The target is a HigA-family addiction module antidote protein from Bacteroidales, or possibly one domain of it: MGNLGEPFIPTHPGEIVKEELEYRGISQKSFAKVVGVSYTMLNDILNGKRPMSTEFALLMEAAIGISADLLVNMQTRYNLQMARKDQKNIDRFEKLRNICASLL

The starting design is a 92-residue minibinder: SKVRVIKRKVKDLIKSHKEYVKDNPLMVKVTEVLIENPDETTEEEKALMKKLNDEELAYFLDFKDRFLLRLERLKRALAEAAAEAGGGGEEN

The site includes the target's N-terminal loop (L4, F8, T11), a helical stretch carrying I16, E19, E20 and Y23, and another carrying L70, M74, R77 and Q81. The binder meets it mainly through helix 4, with support from helix 1. Every structure and binding outcome here is computed rather than measured.

## L69F and R70K

How do L69F and R70K, both in helix 4, affect the starting design?

They are predicted to strengthen binding greatly, and both carry forward. L69 touches only target I16, whereas F69 also reaches E20, I66 and L70. Either basic residue at binder position 70 pairs with target E19, so the larger ring is the likelier cause.

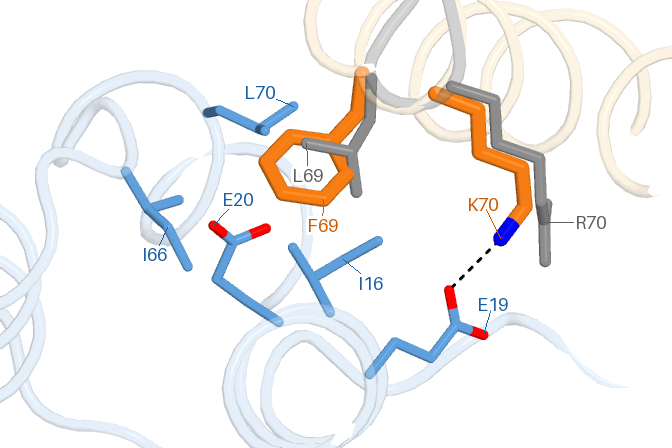
L69F and R70K near target I16, E19 and L70, with old side chains gray, new ones orange and target residues blue. Only one of the repeated predictions is pictured each time, with dashes for its possible hydrogen bonds; the discussion ignores those that don't recur across predictions.

## R66V and R73V

What follows from R66V and R73V in the same helix?

The mutant ranks higher and becomes the best design so far. V66 stays against target T11 without arginine's hydrogen bond, and V73 stays against Y23 without the salt bridge to E20. Binder A77 and E80 now meet Y23 too, perhaps because shorter side chains let the helix settle closer.

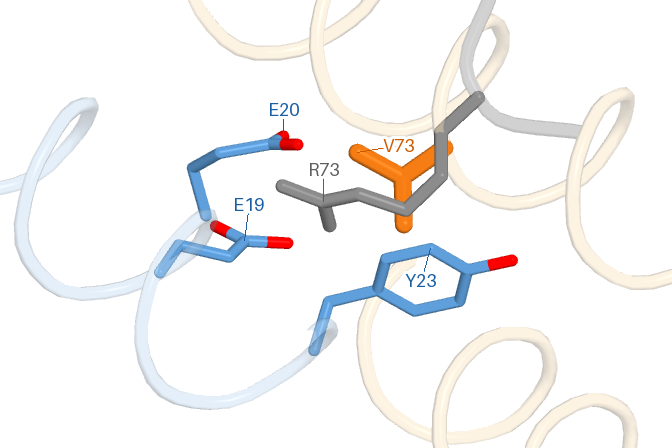
R73V beside target E19, E20 and Y23.

## F69I and R76Y

How does F69I fare with R76Y?

It comes out far behind in the prediction. I69 keeps target I16 but trades E19 and E20 for L70 and M74, while uncharged Y76 loses the salt bridge to target E20. Either loss could matter.

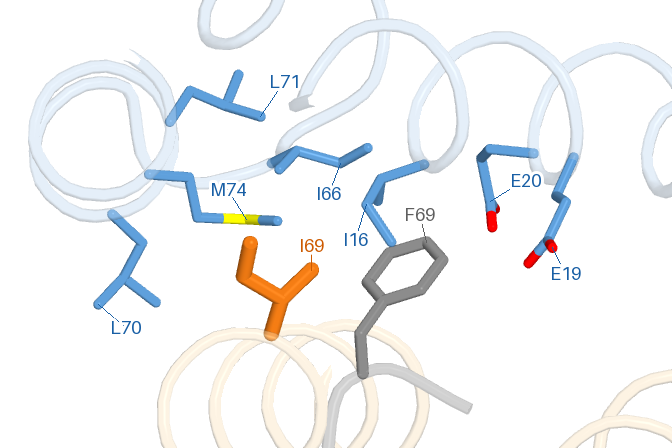
F69I among target I16, E20, L70 and M74.

## E56A and F69I

What if F69I comes with E56A instead?

Affinity is expected to fall sharply again. Binder E56 only grazes target M1, so alanine removes little, and I69 shifts its contacts as before. This points to the missing ring.

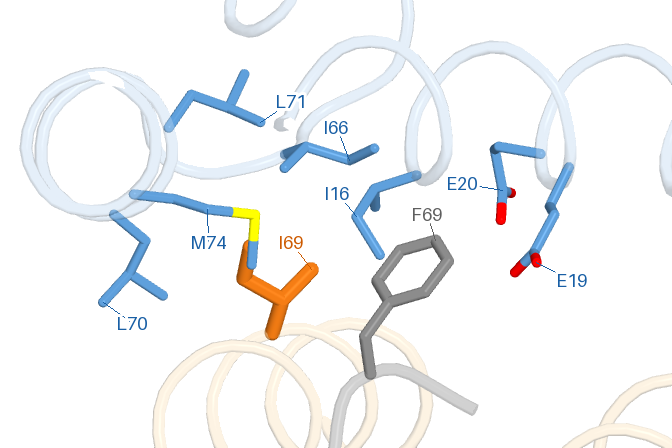
F69I near target I16, E19 and M74.

## N24K and F69A

Where does a mutant with N24K, in a binder loop, and F69A rank?

It ranks much lower. K24 gains contact with target L4, but A69 reaches only I16, and the binder shifts position. A methyl group probably leaves the ring's space unfilled.

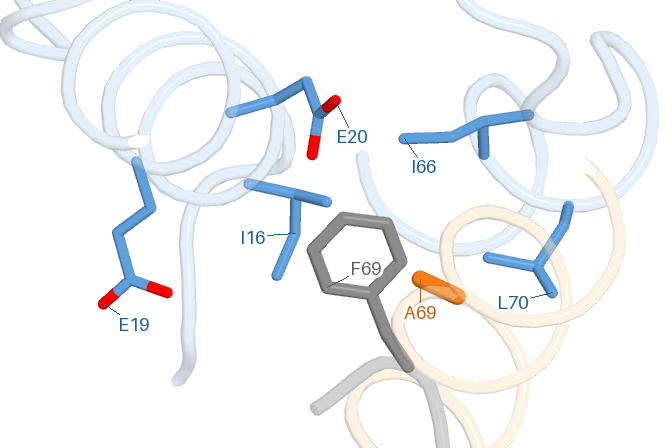
F69A facing target I16, E19 and E20.

## D62S and F69M

What do D62S and F69M do together?

They are predicted to weaken binding severely, and the binder cannot be placed reliably. D62 normally hydrogen-bonds to target T11, including its backbone. Serine may be too short for this, though the ring at 69 is also gone.

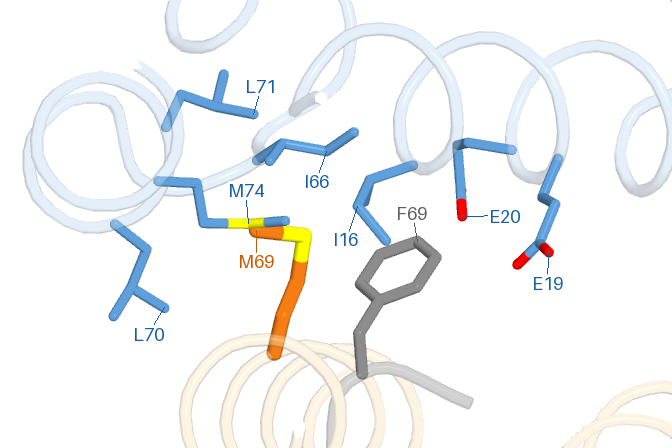
F69M with target I16, E20 and L70.

## E19L and F69L

How do the binder's E19L, in helix 1, and F69L compare with the best design so far?

The mutant scores far below it. Binder position 19 makes no lasting contact either way. L69 lies against target I16, L70, L71 and M74 but leaves E19 and E20, suggesting that hydrophobic contact alone cannot replace a flat ring's reach.

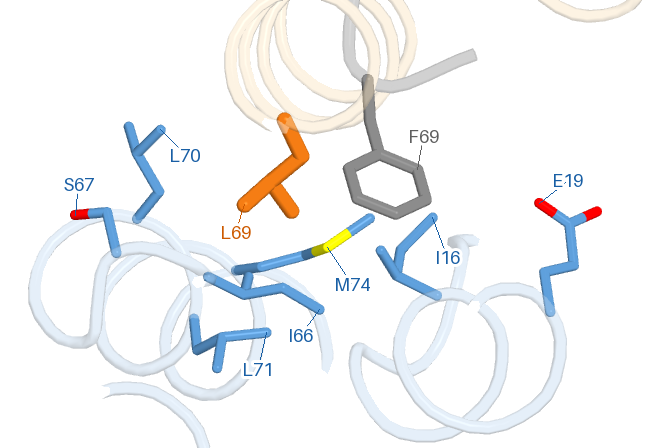
F69L among target I16, L70, L71 and M74.

## Y20N and N53Q

What about Y20N in helix 1 with N53Q in a loop?

The pair ranks far lower, with no dependable binding arrangement. Y20 rests on target G2, L4 and F8 and hydrogen-bonds to the backbone of E6 and F8, whereas N53 has no stable partner. Losing the tyrosine probably releases the target's loop.

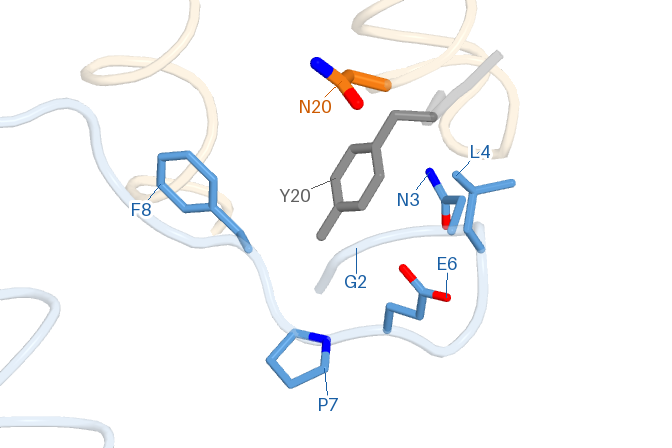
Y20N laid onto the earlier design's pose, near target L4, E6 and F8.

## V66T and V73R

Which way do V66T and V73R move the prediction?

The mutant comes out behind. T66 still touches target T11, and R73 forms salt bridges with E19 and E20, but binder A77 and E80 lose target Y23. Contact around that tyrosine may be worth more than the charge pairs.

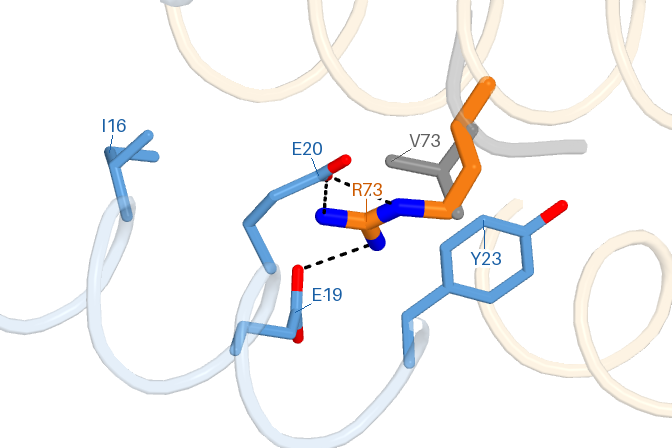
V73R beside target E19, E20 and Y23.

## A58W and K70S

What is the effect of A58W and K70S, both in helix 4?

They are expected to reduce affinity. Tryptophan extends beyond target Q81 to R77 and R84, while serine gives up the salt bridge to E19. Either the bulk or the lost charge could be responsible.

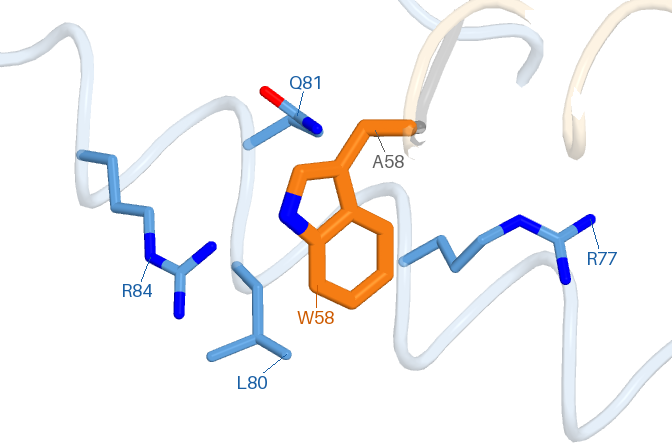
A58W against target R77, Q81 and R84.

## Y59L and K70R

How do Y59L and K70R fare?

The mutant scores above the best design so far and replaces it. L59 touches target F8 as tyrosine does, and R70 keeps the salt bridge to target E19. The contacts do not explain the gain.

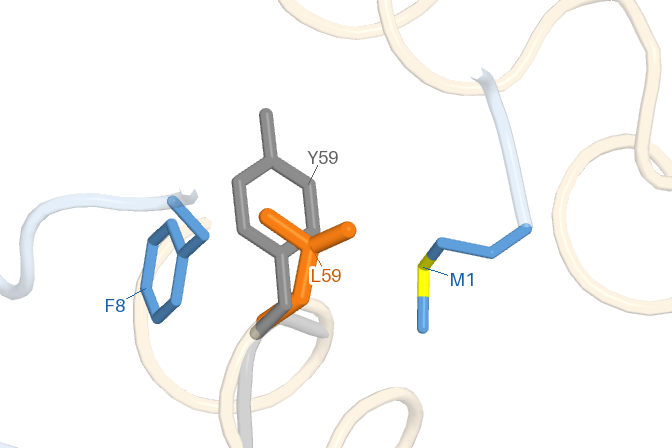
Y59L near target M1 and F8.

## N24I and R76V

What happens with N24I and R76V?

Binding is predicted to weaken. I24 merely brushes target N3, and V76 cannot pair with target E20. That salt bridge seems useful even though binder R76 sits near the like-charged target R24.

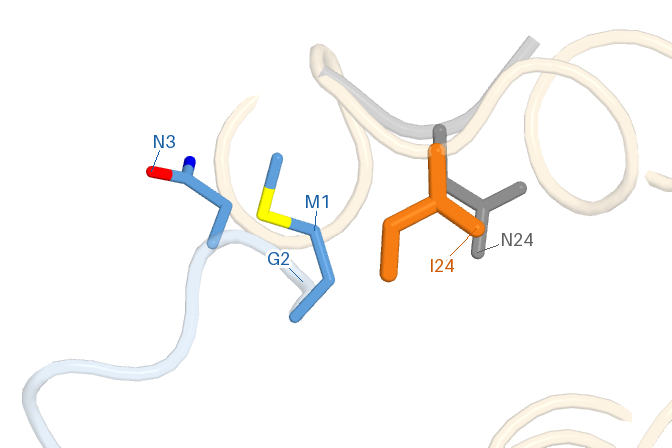
N24I beside target M1, G2 and N3.

## D65R and A77G

Where do D65R and A77G, in helix 4, leave the design?

It ranks much lower. R65 gains a hydrogen bond to target N73, but replaces a salt bridge to target R77 with likely repulsion. Glycine keeps the backbone hydrogen bond to target Y23, yet loses alanine's packing and may loosen the helix.

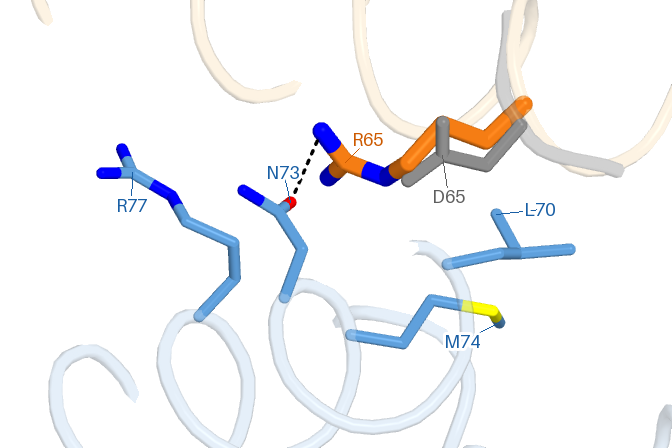
D65R near target L70, N73 and R77.

## E56H and F69V

What do E56H and F69V bring?

They are expected to reduce affinity greatly. Neither residue at 56 holds the target. V69 touches target I16 and L70 but misses E20, the binder shifts, and its Y20 loses target F8. The smaller residue at 69 is the likelier cause.

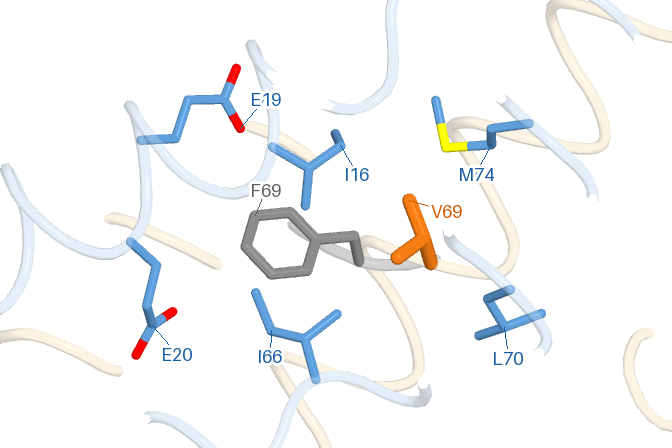
F69V facing target I16, E20 and L70.

## D62T and D65Y

How does the design respond to D62T and D65Y?

It falls far behind in the prediction, and its placement becomes uncertain. The aspartates supply hydrogen bonds to target T11 and a salt bridge to target R77, so replacing both plausibly unseats helix 4.

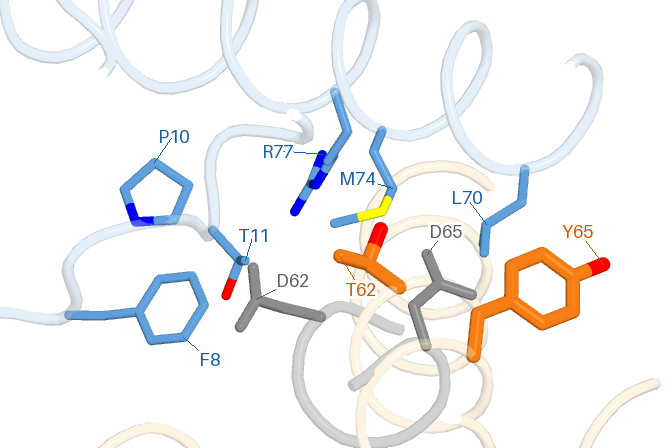
D62T and D65Y with target F8, T11, M74 and R77.

## A58W and R70K

What if A58W is paired with R70K?

The mutant ranks lower. W58 keeps target Q81 and exchanges R77 for R84, while K70 preserves the salt bridge to E19. With the charge retained, tryptophan looks more suspect, although lysine may contribute.

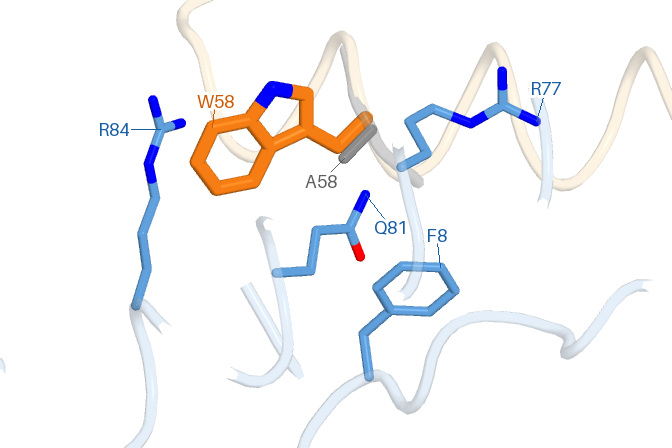
A58W near target R77, Q81 and R84.

## A58D and R76Y

How do A58D and R76Y compare?

Together they score far below the best design so far. D58 adds a salt bridge to target R84, but Y76 loses the one to E20, and binder A77 loses its backbone hydrogen bond to target Y23. These losses may outweigh the new pairing.

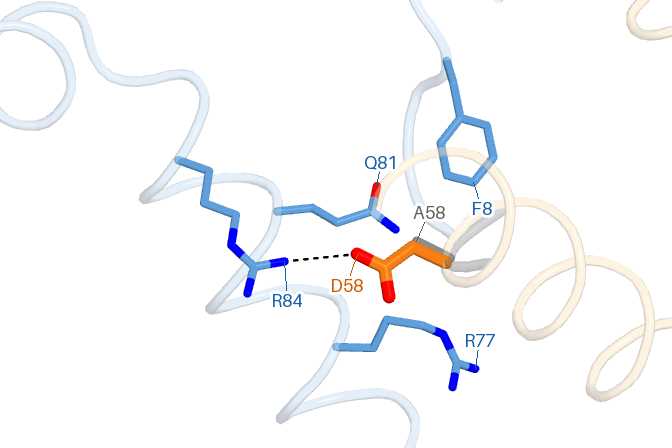
A58D beside target R77, Q81 and R84.

## N24Y and D62Q

What comes of N24Y with D62Q?

They are predicted to weaken binding markedly. Y24 adds hydrogen bonds to the target backbone from G2 to L4. Q62 keeps the bond to target T11's backbone but loses the one to its side chain, and binder D65 and F69 lose target M74 and E20, respectively. Glutamine's extra length may disturb the fit.

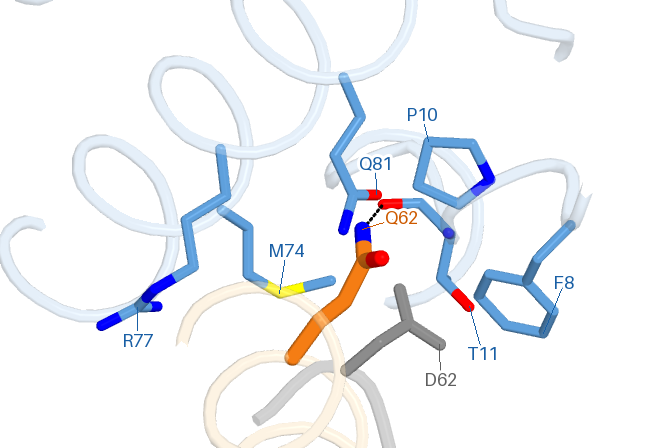
D62Q near target F8, P10 and T11.

## What the target wants

The best design overall carries Y59L, R66V, L69F and R73V, with position 70 back to arginine, and ranks far above the start: SKVRVIKRKVKDLIKSHKEYVKDNPLMVKVTEVLIENPDETTEEEKALMKKLNDEELALFLDFKDVFLFRLEVLKRALAEAAAEAGGGGEEN

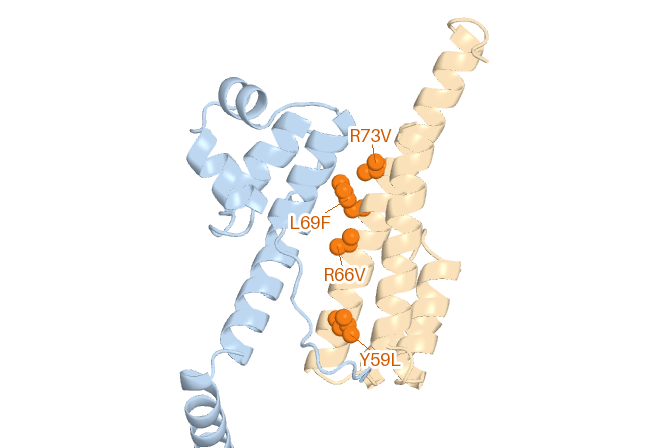
The final complex, with the target pale blue, the binder pale orange and side chains that differ from the start as orange spheres.

Because the substitutions come in pairs, individual roles are inferred. The predictions most consistently favor phenylalanine at binder position 69, against target I16 and E20. They also favor short acidic side chains at 62 and 65, facing target T11 and R77, and tyrosine at 20 to hold the target's N-terminal loop. Positive charges at 70 and 76 suit target E19 and E20. Compact nonpolar residues suit 59 and 66, against target F8 and T11, and 73 and 77, around target Y23.

The predictions disfavor aliphatic replacements at 69, tryptophan at 58, positive charge at 65, and giving up Y20, D62 or R76. In the mutants tried, new contacts from positions 24 and 58 do not make up for disturbing these anchors.